Client: What is the target, and where is the site?

Consultant: It is an M23 peptidase from Microbacteriaceae. The site spans several strands and their neighbouring loops. Every structure and outcome here comes from computer prediction, with no binding measurements behind it.

Client: Here are the sequences.

Target: MMSASLRSFAVLAALLLAAPEPLADLGWVWPVEHVQVVRPYEAPAHAYGPGHRGLDLSSGEVVRSPADGHVAFAGEVAGRPVVTIDHGGGLVTTLEPVASDLAVGDAVARGAPVGRLTAGGHTAPRTLHFGVRLDGEYVNPLRLLGGVPRAVLLPCC

Starting minibinder, 66 residues: QKFDPENPDQVEFILQSDDKEEYLKNYVKSPEGRKLFLAFIKMASKFAPEEVIKKLLKFYKKNIAQ

Predicted structure:
Amino acid sequence: MMSASLRSFAVLAALLLAAPEPLADLGWVWPVEHVQVVRPYEAPAHAYGPGHRGLDLSSGEVVRSPADGHVAFAGEVAGRPVVTIDHGGGLVTTLEPVASDLAVGDAVARGAPVGRLTAGGHTAPRTLHFGVRLDGEYVNPLRLLGGVPRAVLLPCC
Amino acid sequence: QKFDPENPDQVEFILQSDDKEEYLKNYVKSPEGRKLFLAFIKMASKFAPEEVIKKLLKFYKKNIAQ
């Protein structure tokens, strides 16, 4: 309760003002050259239930890391090539279907190539699935990227 | 690097996947894949709810019968 005392109010206000930097201010970049969202994030109703745990993006061949980090996984999962990158702070990116020559533990810089978009997985041709986990739970990647340029929110043309 | 169904983090990755049945369809197409599927289920049963396991086994049975 904010009115317990003036000292209690000041502590609560200071804690709110010292809240972690918003995710959108971390300087993340899109993993594709020309951003076009083909399928948006759709939070699942319950654990392990259906949803869409990332964005499907129209993509060229080169896929890039959205932020500095280290490769957490690069390999095949059920015949689908997957790259994950640990960015620290509990943030992990999943990129698929992406074939990579990188090894677990390799450092990657924001915007640096991490692999090539391939066939495989649920996505349409030339489409990248871009997922972000925060402390083990998938979140809408738009929280990191701050939004999509207006022209690509309508996947036409 | 290959998928390891004895690695709980990789198993959890599939369990949380939006298209886990699409992953699993590929497993049931070969005897080698079926071994991986059963190993995946064994690992998942250690931490996923029983109802999730039952749905995956129902999916497996349906797809090997075709």

What does E12I/F13E/D18G do to the binder? E12 hydrogen-bonds to target Y48, and F13 rests against target V77, V82 and T94. D18 lies along target G51, H52 and R53, forming a salt bridge with the arginine.

Consultant: This variant ranks lower than the start and has no reliable pose. Putting charge on a largely nonpolar patch or removing polar contacts could each be responsible.

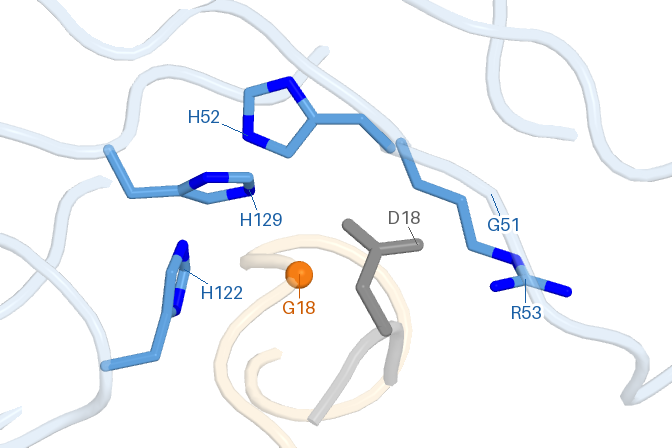
D18G is overlaid on the starting pose near target G51, H52 and R53, with the old side chain gray, the new residue orange and the target blue. Throughout, dashed lines are the polar contacts of just the one model drawn; the text follows the consensus of the predictions, so the two can differ.

Client: And Q1H? Binder Q1 touches target F73 and shares a backbone hydrogen bond with target E76.

Consultant: The ranking is essentially unchanged, so we keep the start. The pose is too uncertain to assign contacts to histidine.

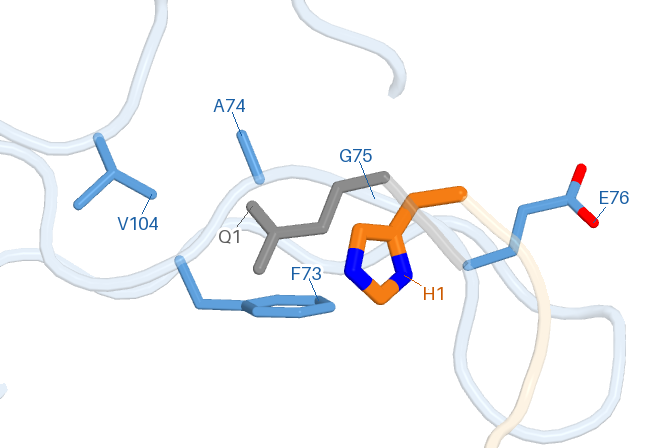
Q1H appears beside target F73, A74 and E76.

Client: What about Q1E, putting an acid next to target F73?

Consultant: Predicted binding again stays about level, without a dependable pose. This terminal side chain may matter little.

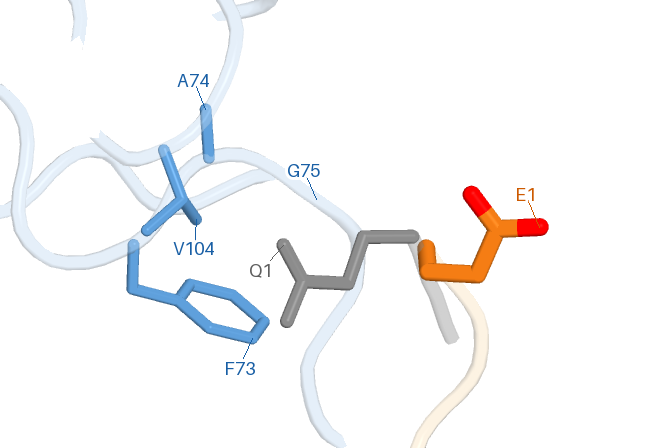
Q1E is shown with target F73, A74 and V104.

Client: Binder D19, in a loop, forms a salt bridge with target R80 and a hydrogen bond with target H122. How does D19N fare?

Consultant: It ranks about the same and is not adopted. Asparagine holds no lasting contact, and binder F13, D18 and K20 each lose one too. The contacts don't explain why this costs so little.

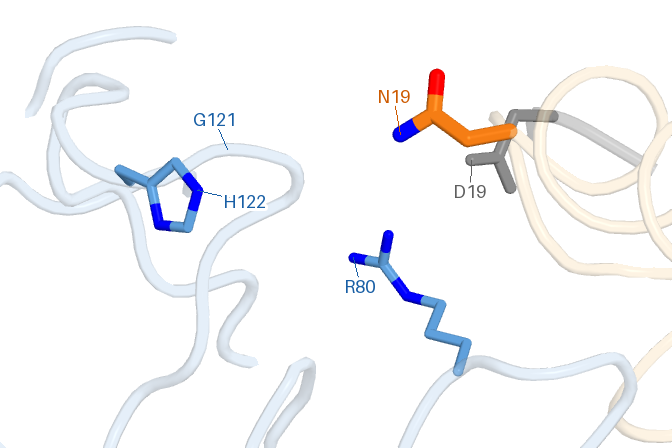
D19N is drawn near target R80 and H122.

Client: What about Q1R/K20R? Q1 lies on target F73, and K20 hydrogen-bonds to the backbone of target Y48.

Consultant: No real change in binding is predicted, so the start stands. Binder R20 preserves that bond, as another long, basic residue might. R1 only grazes the target's strand, and binder F3 loses its backbone bond to target E76.

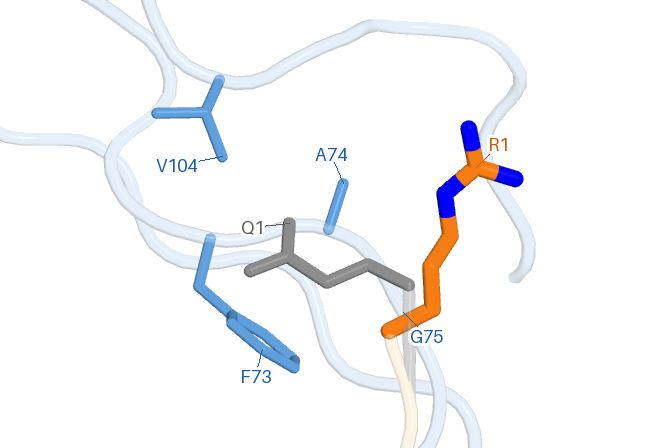
Q1R is shown alongside target F73, A74 and G75.

Client: Q10, in the binder's first helix, just brushes target F73. What does Q10H do?

Consultant: It is predicted to strengthen binding and becomes the best design so far. Histidine settles against F73, probably because its flat ring suits an aromatic neighbour. The gain comes despite binder Q1 losing its bond to target E76 and binder D18 leaving target G51.

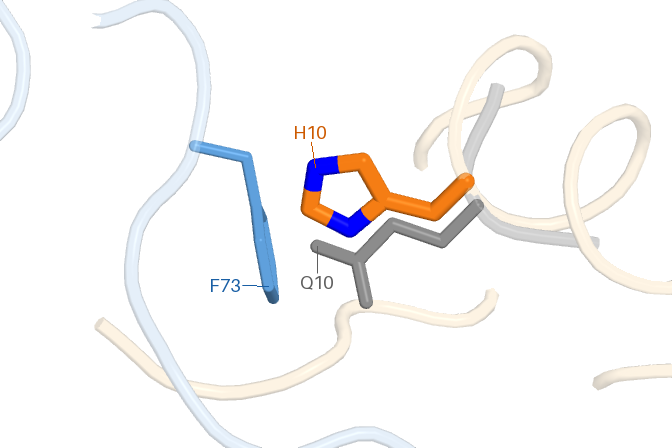
Q10H appears with target F73.

Client: And D18S? Binder D18 contacts target H52 and engages target R53 through both a backbone hydrogen bond and a salt bridge.

Consultant: That replacement is predicted to weaken binding and is dropped. No trustworthy pose emerges, but serine is short and neutral, so losing the charge pair is a plausible cause.

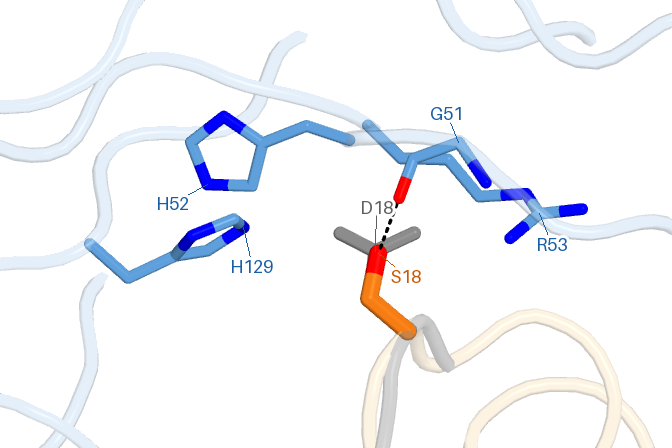
D18S is shown near target H52 and R53.

Client: Y27, in the binder's second helix, leans on target A78. How about Y27L?

Consultant: It ranks higher, and we carry it forward. Leucine still meets A78, and may fit that small methyl group better than a bulky ring does. Binder D19 also comes against target R80, though close to the like charge of target E96.

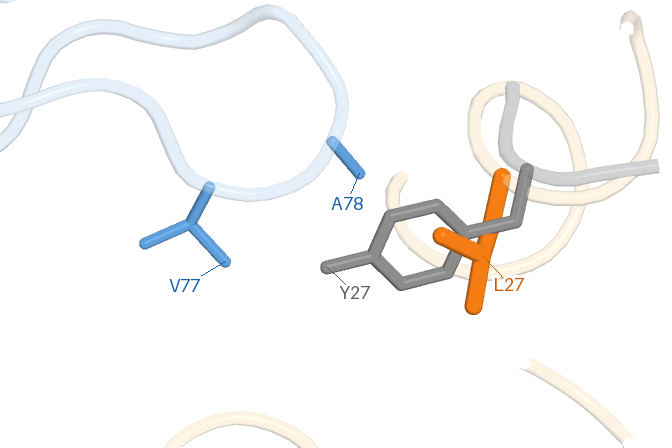
Y27L is drawn beside target V77 and A78.

Client: What happens with H10Y/E12R/Y23Q? H10 sits on target F73 and E12 on target Y48. Y23 covers target V77, A78 and R80 and hydrogen-bonds to target E96.

Consultant: The variant is predicted to diminish binding sharply, and its placement is uncertain. Three interface positions change together, so none can be singled out.

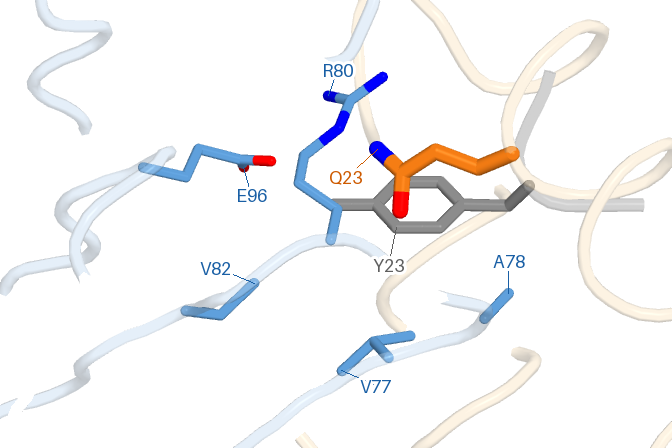
Y23Q is overlaid on the earlier pose among target V77, A78, R80 and E96.

Client: And L15I/Y23N/L27K? L15 touches target Y48, Y23 reaches target E96, and L27 meets target A78.

Consultant: It falls far lower in the ranking, with no firm pose. Asparagine may be too short to reach E96, and lysine may suit A78 poorly, but these remain guesses.

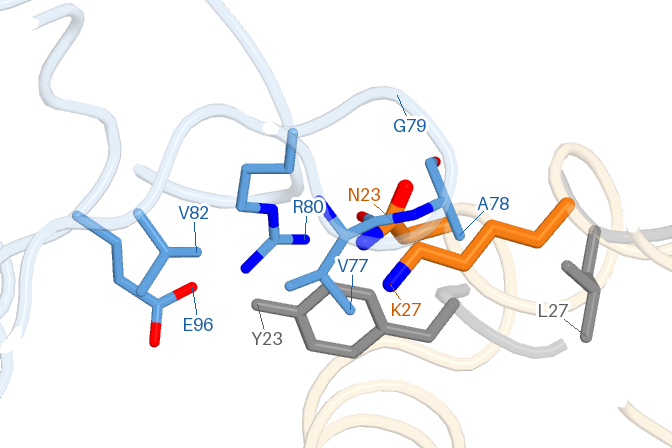
Y23N and L27K are overlaid on the earlier pose near target A78, R80 and E96.

Client: What about Q1I/D18Q/V52F? Q1 now touches target F73 and the backbone of target A74. D18 pairs with target R53, and binder V52 rests on target Y48.

Consultant: Binding is predicted to weaken greatly, and the pose is unresolved. Losing the acid at 18 fits the D18S result, although a bulky phenylalanine might also crowd Y48.

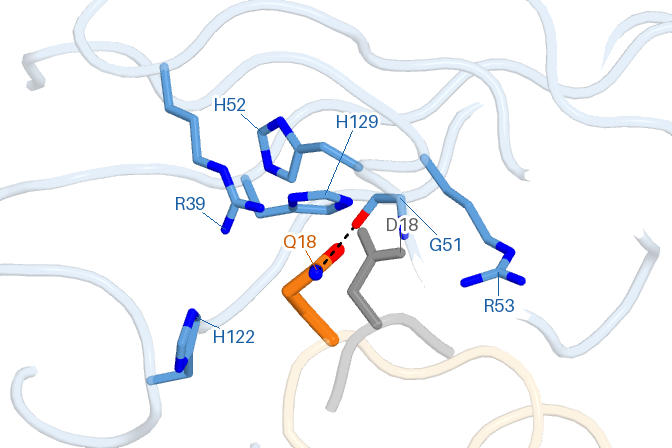
D18Q is shown with target H52, R53 and H122.

Client: How does F3D/K20V/Y23F do? F3 lies against target V77, K20 now only skims target Y48, and Y23 hydrogen-bonds to target E96.

Consultant: It ranks much lower, without a credible pose, so the Q10H/Y27L design remains the best so far. Aspartate is a poor partner for valine, and phenylalanine lacks the hydroxyl to bond with E96. Either could contribute, as could K20V.

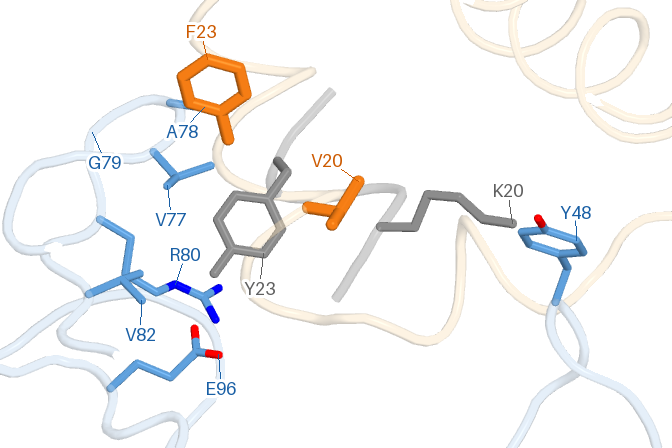
Y23F and K20V are overlaid on the earlier pose near target Y48, R80 and E96.

Client: And E12Q/K20R? E12 lies against target Y48 and hydrogen-bonds to it, while K20 hardly reaches it.

Consultant: The pair is predicted to boost binding, and both replacements stay. Binder Q12 keeps the same contacts, so that bond evidently needs no charge, and R20 remains marginal. The contacts don't account for the gain, and neither replacement can claim it alone.

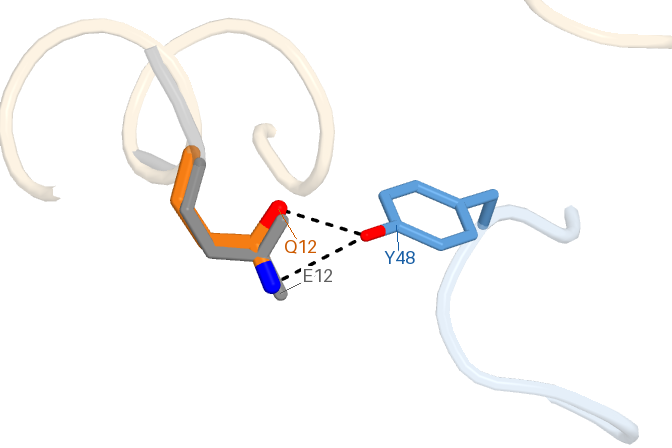
E12Q appears beside target Y48.

Client: F47, in the binder's third helix, makes only glancing contact with target Y48. What does F47I do?

Consultant: It ranks higher and becomes the best design so far. The backbone of binder I47 hydrogen-bonds to Y48, and binder A48 joins the packing, though binder N26 loses a bond to target A78. The smaller side chain may let this stretch approach more closely.

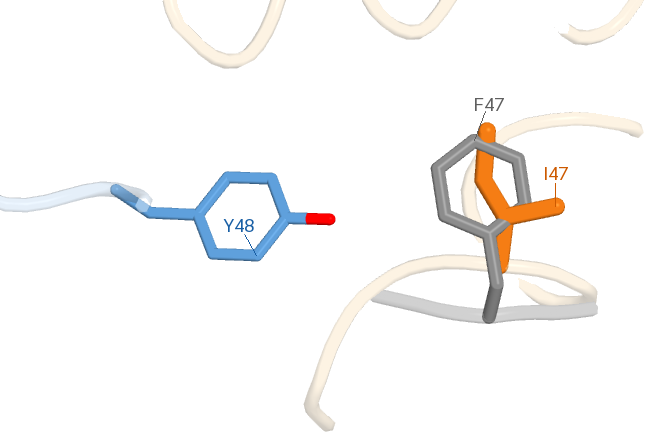
F47I is drawn with target Y48.

Client: What about F13L? Binder F13 sits on target V77, V82 and T94.

Consultant: Predicted binding holds roughly steady, so it is not adopted here. Leucine contacts target F73 and T84 instead, and binder Q1 picks up target V104. One nonpolar fit seems to substitute for another.

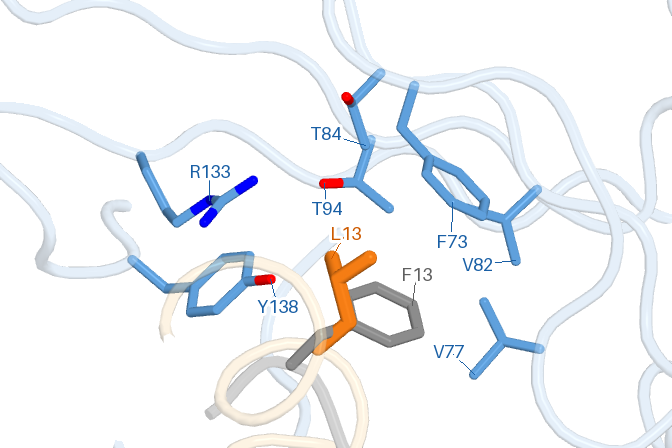
F13L is shown among target F73, V77, V82, T84 and T94.

Client: And F13L/Y23K/P31E? F13 has those same partners, Y23 touches target V77 and R80 and bonds to target E96, and P31 has no stable target contact.

Consultant: This variant is predicted to strengthen binding, and all three replacements are kept. Binder L13 meets target F73, V77 and T84. Binder K23 touches target A78 and forms a salt bridge with E96, despite the positive R80 nearby, while E31 stays out of contact. Binder Q16 and N26 gain hydrogen bonds to the target's backbone. Since F13L alone makes little difference, the salt bridge is an attractive explanation, but Y23K is never tried alone.

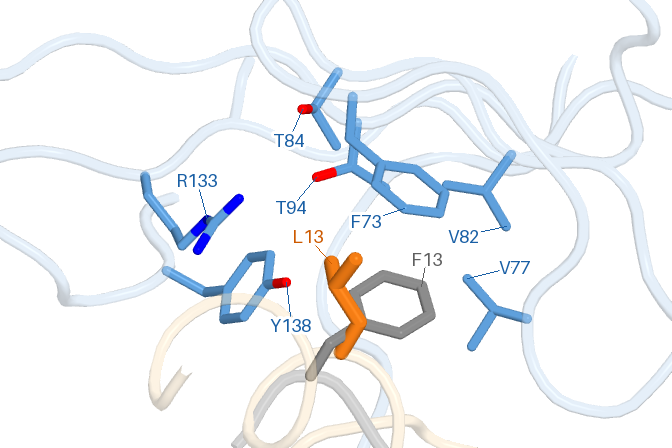
F13L appears with target F73, V77 and T84.

Client: What does L13A do, given that binder L13 touches target F73, V77 and T84?

Consultant: It is predicted to diminish binding severely and is rejected. Alanine keeps no consistent contact, and binder Q1 loses target V104. A methyl group is probably too small for a patch that phenylalanine or leucine can fill.

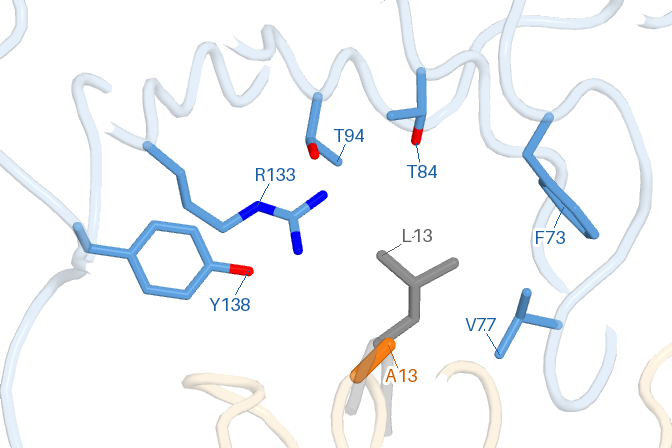
L13A is shown near target F73, V77 and T84.

Client: Which design is best overall?

Consultant: The one carrying Q10H/E12Q/F13L/K20R/Y23K/Y27L/P31E/F47I. It ranks far higher than the start, and its interface is predicted with confidence.

Final sequence: QKFDPENPDHVQLILQSDDREEKLKNLVKSEEGRKLFLAFIKMASKIAPEEVIKKLLKFYKKNIAQ

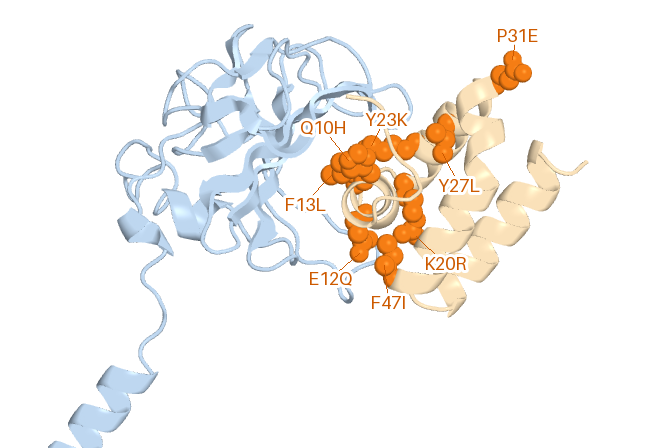
The whole final complex shows the target in pale blue, the binder in pale orange and the changed side chains as orange spheres.

Client: So what does this target want from a binder?

Consultant: The predictions favor covering target F73 and V77, with a sizeable nonpolar residue at binder position 13 and histidine at 10, alongside binder F3 and I14. They favor surrounding target Y48 with binder L15, Q16, A48, P49 and V52, plus a hydrogen-bonding side chain at 12 and isoleucine over phenylalanine at 47. Leucine is preferred to tyrosine at binder position 27, near target A78.

Among charges, they favor aspartate at binder position 18 for target R53. Lysine at 23 appears to suit target E96, though that evidence comes from a combined variant. Binder positions 1 and 19 look more forgiving. The clearest things to avoid are shrinking position 13 to alanine and giving up the acid at 18.